A phenylalanine on a helix of the target, a protein adenylyltransferase from Methanomicrobiales, marks this binding site. It forms a hydrophobic patch with neighbouring leucines, while the surface further along the helix is polar and largely acidic.

Target sequence: MPNKTPDKVINQVKAIKPLLSEQYHITRIGIFGSVIRGDYTDESDIDILVEFSEPPGLFKFLEIENYLSDTLNAPVDLVEITGIKTRLKDRILSEVAYV

Starting design, a 93-residue minibinder: SEEYEALIAFSRNMKKIRKMKSLEEARKLARPTFDRLGEVFSVSEKLKRAIRFFEKYRDSLKRQIPRAKKDPSPLRIVLKHTKDLVKALKAAQ

All structures and binding outcomes here were computational estimates, and none was measured in an experiment.

At the start, the target's Phe59, Leu58 and Leu62 were covered by binder residues from helix 1 (Tyr4, Leu7, Ile8, Ser11), helix 2 (Phe41) and helix 3 (Arg49, Ala50, Phe53). Among the salt bridges, binder Lys15 paired with target Glu65 and Asp77, Arg49 and Lys56 with target Glu63, and Arg63 and Arg67 with target Asp70. Each mutant was made from, and compared with, the best design so far, called the template. All substitutions were in the binder.

## Mutant 1: F53M

F53M, in helix 3, was predicted to diminish binding greatly. The binder's phenylalanine had rested against target Phe59, Leu62 and Glu63, whereas the methionine mutant could not be placed reliably on the target. A flexible chain may have been a poor replacement for a broad, rigid ring, despite being hydrophobic too.

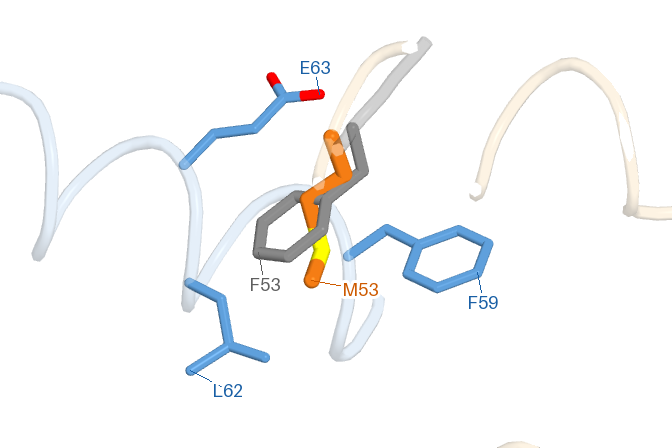
F53M, with the old side chain in gray, the new one in orange, and target Phe59, Leu62 and Glu63 in blue. These views use one predicted model apiece and draw its polar contacts as dashes; the text follows the consensus of the predictions, so the two can differ.

## Mutant 2: Q64R

With Q64R, the modelled interface improved. Gln64, in binder helix 3, had only grazed target Asn66, Ser69 and Asp70, but the longer, positive arginine formed a salt bridge with Asp70. Binder Arg67 also settled against target Asn73 and binder Lys70 paired with target Glu43, apparently outweighing the loss of Ser60's hydrogen bond to target Asn66. This mutant became the template.

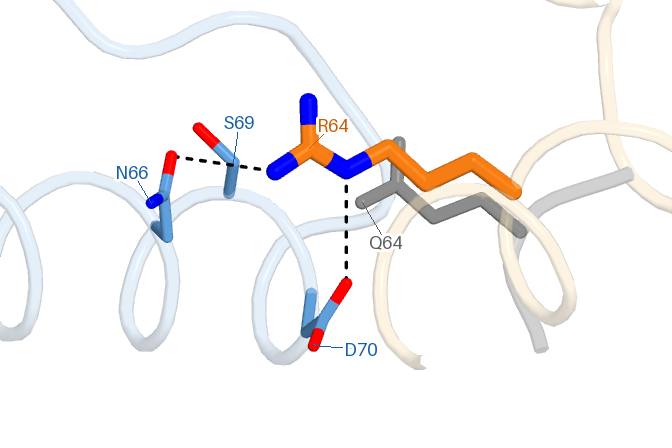
Q64R beside target Asn66, Ser69 and Asp70.

## Mutant 3: R49Y

Predicted affinity fell with R49Y. Tyrosine kept this helix 3 position in contact with target Phe59 but gave up the arginine's salt bridge to target Glu63. The contacts did not establish whether the cost came from that lost pairing or from accommodating a bulky ring.

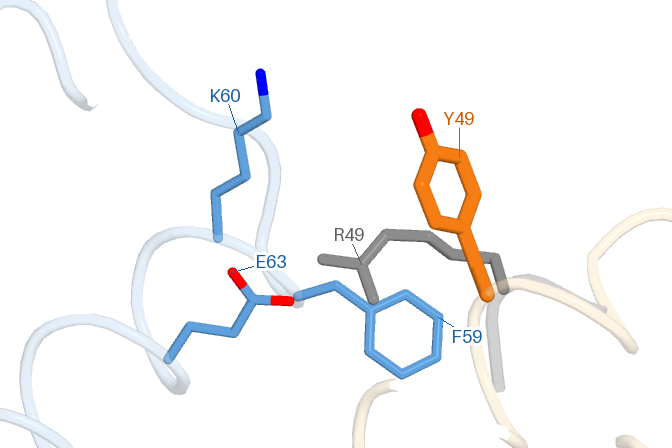
R49Y with target Phe59, Lys60 and Glu63.

## Mutant 4: F53Y

The F53Y mutant was inferior by the score. Its ring still lay against target Phe59, Leu62 and Glu63, and binder Ser60 even regained its hydrogen bond to target Asn66. No lost contact explained the result, though the added hydroxyl may have been costly to bury beside a hydrophobic patch.

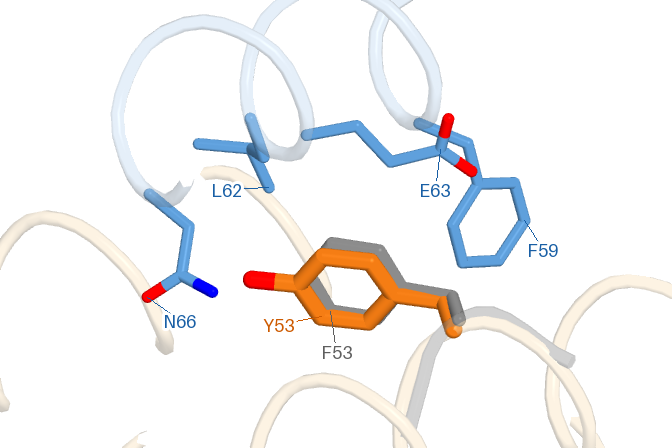
F53Y among target Phe59, Leu62, Glu63 and Asn66.

## Mutant 5: Y4F and K46W

Combining Y4F with K46W made the modelled interface deteriorate severely. Binder Tyr4 had leaned on target Leu58, while Lys46, in a binder loop, had no lasting contact. The mutant yielded no trustworthy bound arrangement. A large indole might have disturbed the loop, but this pair alone could not separate the two substitutions.

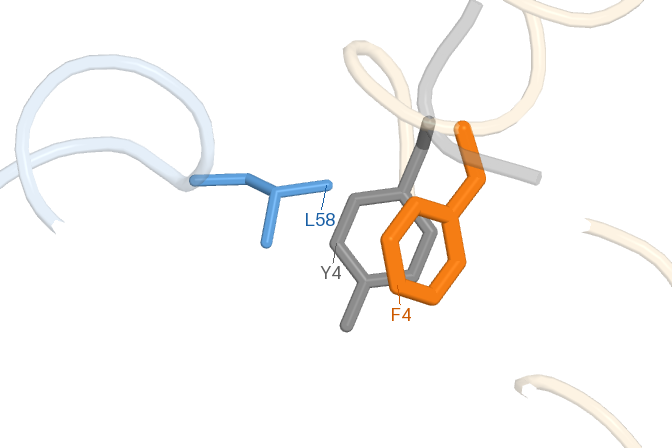
Y4F, one substitution of the pair, near target Leu58.

## Mutant 6: F10W and R49E

Together, F10W and R49E were predicted to boost binding. In helix 1, tryptophan took over the phenylalanine's contact with target Leu62, perhaps covering it more fully. Binder Glu49 stayed against target Phe59 without the salt bridge to Glu63, so that bridge was dispensable in this setting. Neither substitution could be credited alone, and both entered the template.

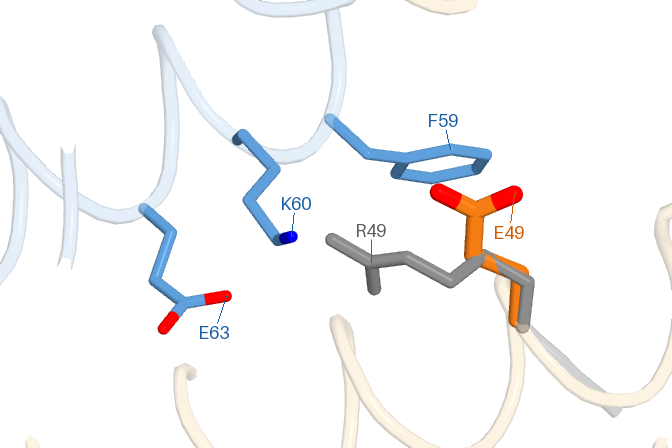
R49E alongside target Phe59, Lys60 and Glu63.

## Mutant 7: W10H and R64T

Predicted affinity held about level with W10H and R64T. The smaller histidine lost touch with target Leu62, and binder Phe53 no longer met target Glu63. Binder Arg64 only skimmed target Ser69 and Asp70 in this template, so threonine, similarly peripheral, may have had little to lose. The contacts did not explain why the reduced packing was tolerated. The template was kept.

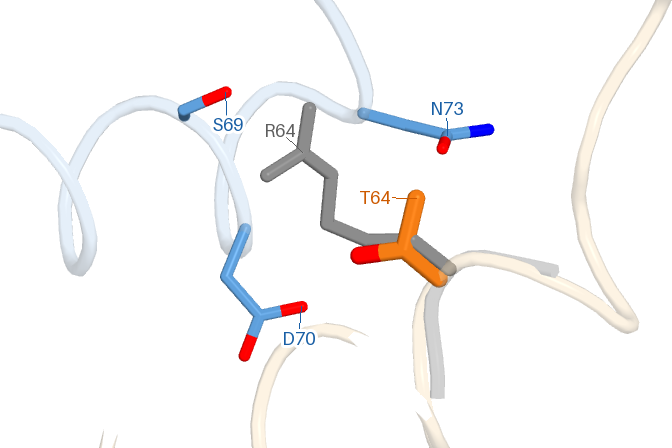
R64T near target Ser69, Asp70 and Asn73.

## Mutant 8: K19D and R67E

The modelled interface deteriorated with K19D and R67E. Arg67, in binder helix 3, had held target Asp70 through a salt bridge and a hydrogen bond to its backbone, and had also engaged Asn73. Glutamate merely brushed Asn73. Binder position 19 lost its faint contact with target Asp45, and Lys70 its bridge to target Glu43. Both reversals put negative charge near an acidic surface, a plausible shared cause.

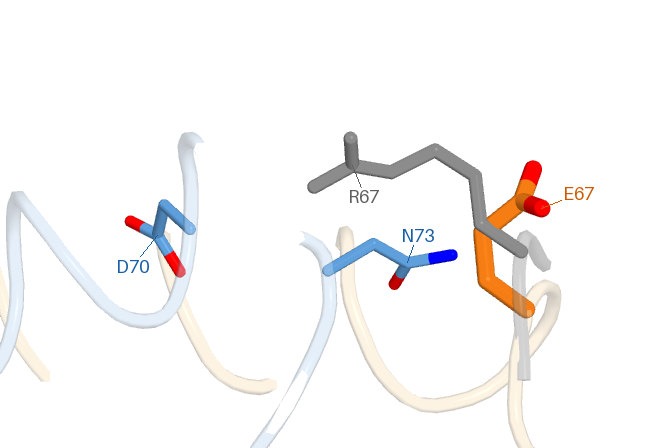
R67E facing target Asp70 and Asn73.

## Mutant 9: Y4F

On its own, Y4F was about equal to the template by the score, and it was not carried forward. Phenylalanine lay against target Leu58 as tyrosine had, suggesting that the hydroxyl added little. This pointed to K46W, alone or in combination, as the likelier problem in mutant 5, although the template had since changed.

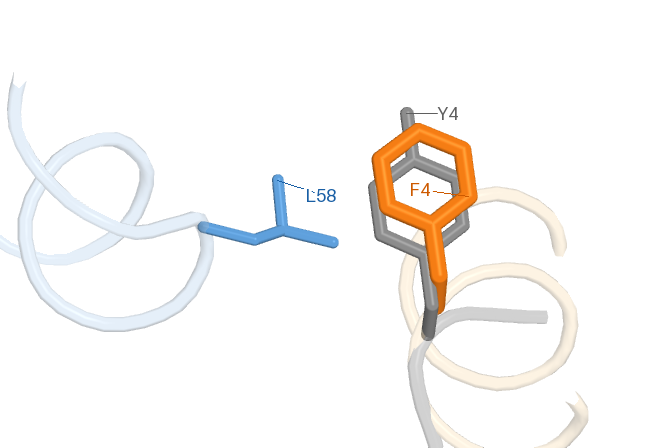
Y4F next to target Leu58.

## Mutant 10: L7S and R67Y

Predicted affinity fell steeply with L7S and R67Y. Leu7, in binder helix 1, had spanned target Leu58, Phe59 and Leu62, but the small, polar serine reached only Leu58. Tyrosine kept none of Arg67's links to target Asp70 and Asn73, and binder Ile8, Trp10 and Arg63 lost contacts too. New polar contacts from binder Lys15, Lys19 and Arg64 evidently could not offset damage to both the hydrophobic and acidic regions.

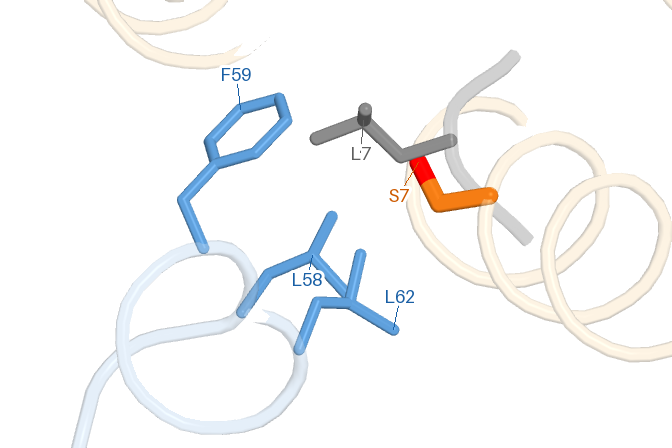
L7S with target Leu58, Phe59 and Leu62.

## Mutant 11: E49Q and F53V

The mutant carrying E49Q and F53V was far inferior by the score. Glutamine preserved the contact with target Phe59, while valine touched Phe59 but fell short of Leu62 and Glu63. Binder Tyr57 also left target Asn66, and Arg67 lost its hydrogen bond to the target's Asp70 backbone. The missing ring was the likelier cause, given F53M, though it was not isolated here.

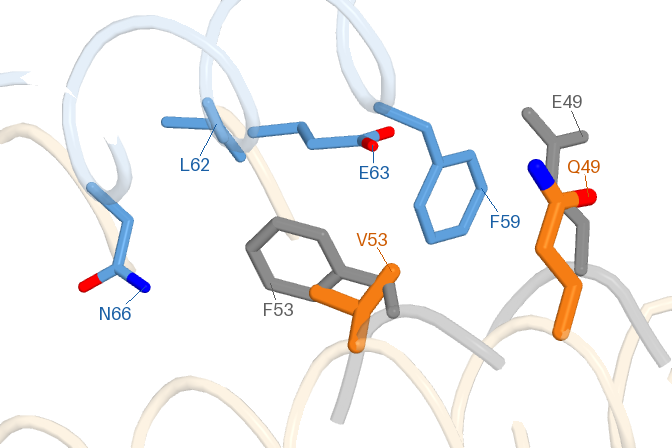
F53V and E49Q with target Phe59, Leu62, Glu63 and Asn66.

## Mutant 12: G38A and K46V

G38A with K46V left predicted binding essentially unchanged, and neither was retained. Position 38, in binder helix 2, made no persistent target contact with either residue. Binder Lys46 lay against target Phe59 in this template, and valine did the same, so the loop seemed to accept a compact hydrophobic side chain.

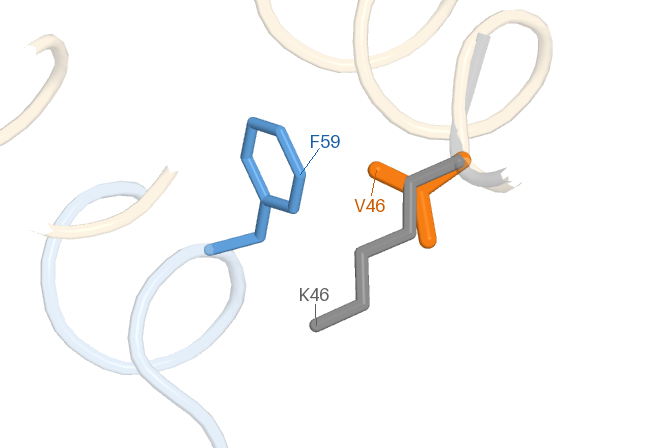
K46V beside target Phe59.

## Mutant 13: E49L and S60R

E49L plus S60R was predicted to diminish binding. Leucine maintained the contact with target Phe59. In helix 3, Arg60 reached much further than serine, lying against target Tyr67 and pairing with Asp70, but binder Arg63 and Arg67 lost their own bridges to that aspartate. The new arginine may have displaced partners that were better positioned.

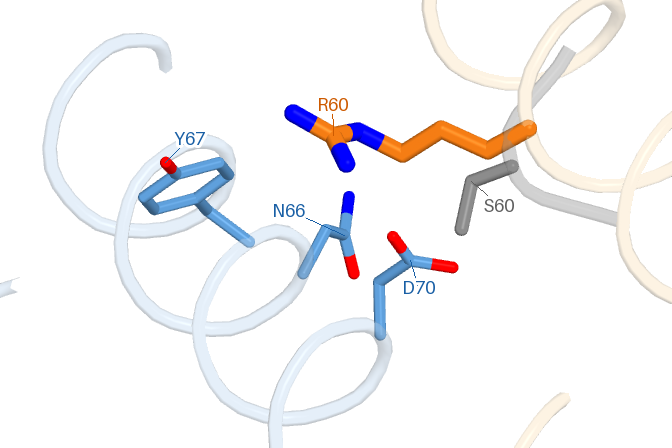
S60R with target Asn66, Tyr67 and Asp70.

## Mutant 14: F41M

The modelled interface was about as good with F41M as without, and the template kept Phe41. Methionine preserved this helix 2 position's contact with target Phe59. The same exchange had been very costly at binder position 53, suggesting that position 41 depended less on ring shape.

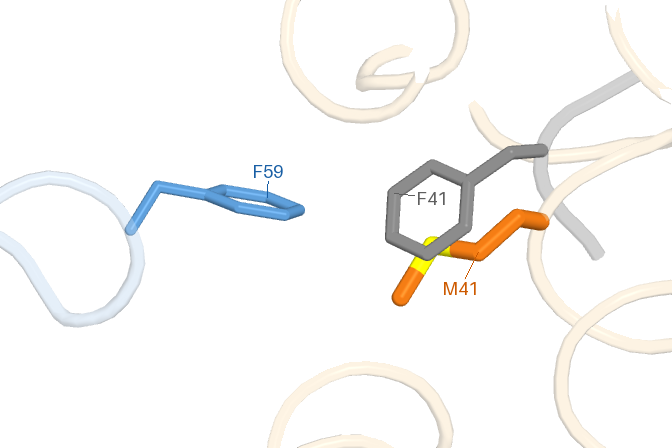
F41M against target Phe59.

## Mutant 15: K56L

Predicted affinity rose with K56L. This helix 3 position traded a salt bridge with target Glu63 for packing against the same residue. Exposed salt bridges often yield little net energy, and leucine may have fitted the glutamate's nonpolar stem better. Binder Ser60 regained its hydrogen bond to target Asn66, although Tyr57 left that residue and binder Arg52 came near the similarly charged target Lys60. K56L joined the template.

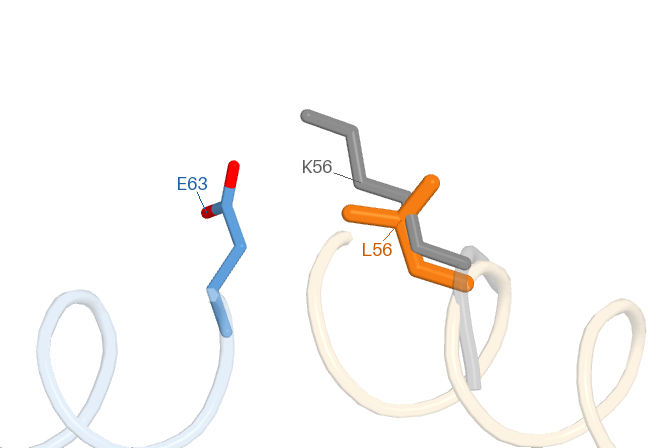
K56L next to target Glu63.

## Mutant 16: F53Y and R64E

Pairing F53Y with R64E gave a mutant inferior by the score. Tyrosine again kept the ring's contacts, while glutamate lost the hydrogen bond that binder Arg64 now made to target Asn66. Binder Trp10 and Arg18 also came away from target Leu62 and Pro75, respectively. Since F53Y had already been unfavorable alone, the share due to the charge reversal remained uncertain.

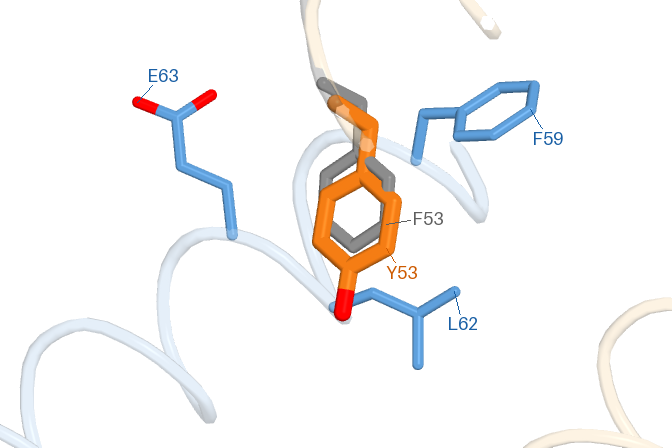
F53Y with target Phe59, Leu62 and Glu63.

## Mutant 17: R64Y

R64Y caused the modelled interface to deteriorate. The hydrogen bond to target Asn66 disappeared, and the tyrosine settled on target Asn73. Binder Arg67 lost both its packing there and its hydrogen bond to the target's Asp70 backbone, as though the ring had crowded out its neighbour.

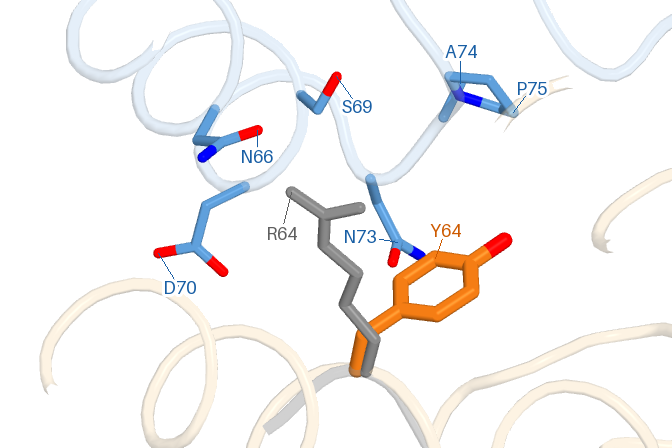
R64Y amid target Asn66, Ser69, Asp70, Asn73, Ala74 and Pro75.

## Mutant 18: R18I and R64V

With R18I and R64V, predicted affinity fell. Isoleucine preserved helix 1's contact with target Pro75, but valine could not hydrogen-bond to target Asn66 and scarcely reached Asp70. Binder Ser60 lost its bond to Asn66 as well. Renewed contacts from binder Lys19 to target Asp45 and from Tyr57 to Asn66 apparently did not compensate, though neither substitution was tested alone.

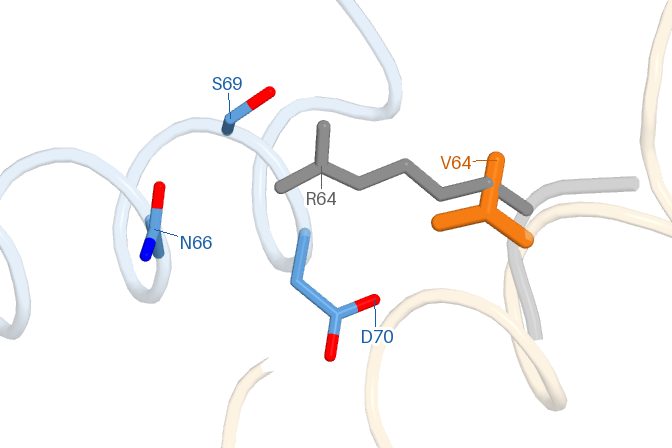
R64V near target Asn66, Ser69 and Asp70.

## Mutant 19: K69S

K69S made no appreciable difference to predicted binding and was not adopted. This binder loop lysine had only glancing contact with target Lys4 and Asn73, and serine had no regular partner, consistent with a position at the fringe of the interface.

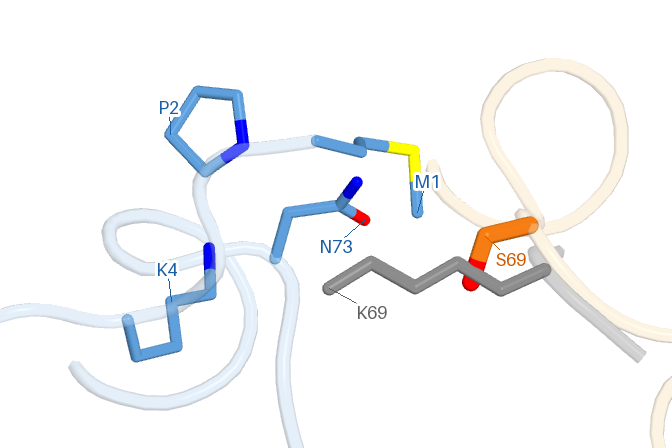
K69S with target Met1, Pro2, Lys4 and Asn73.

## The final design and the target's preferences

The best design was mutant 15, which carried F10W, R49E, K56L and Q64R. It was far superior to the start by the score, and its interface was predicted with confidence.

Final sequence: SEEYEALIAWSRNMKKIRKMKSLEEARKLARPTFDRLGEVFSVSEKLKEAIRFFELYRDSLKRRIPRAKKDPSPLRIVLKHTKDLVKALKAAQ

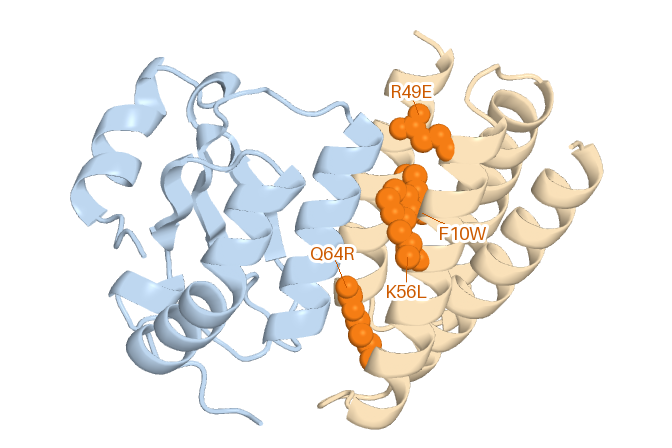
The whole final complex, with the target in pale blue, the binder in pale orange and side chains that differ from the start as orange spheres.

The predictions favored close hydrophobic cover of target Leu58, Phe59 and Leu62, centred on binder Phe53 and Leu7 and supported by Tyr4, Ile8, Trp10, Phe41 and Ala50. Every mutant that replaced Phe53 fared worse, even with tyrosine, while the evidence for Leu7 came only from a paired substitution. The surrounding binder positions were more permissive, accepting phenylalanine at 4 and methionine at 41. Against target Glu63, leucine at binder position 56 was preferred to lysine.

Over the polar region, the predictions favored long, basic side chains: binder Arg67 and Arg63 at target Asp70, and binder Arg64, alongside Ser60, hydrogen-bonding to target Asn66. Binder Lys15 bridged target Glu65 and Asp77 but was never varied. The models argued against acidic residues at binder positions 64 and 67, a small polar residue at 7 and tryptophan at 46, though each was seen only in a pair. They also disfavored new contacts that came at the expense of Arg67's hold on target Asp70.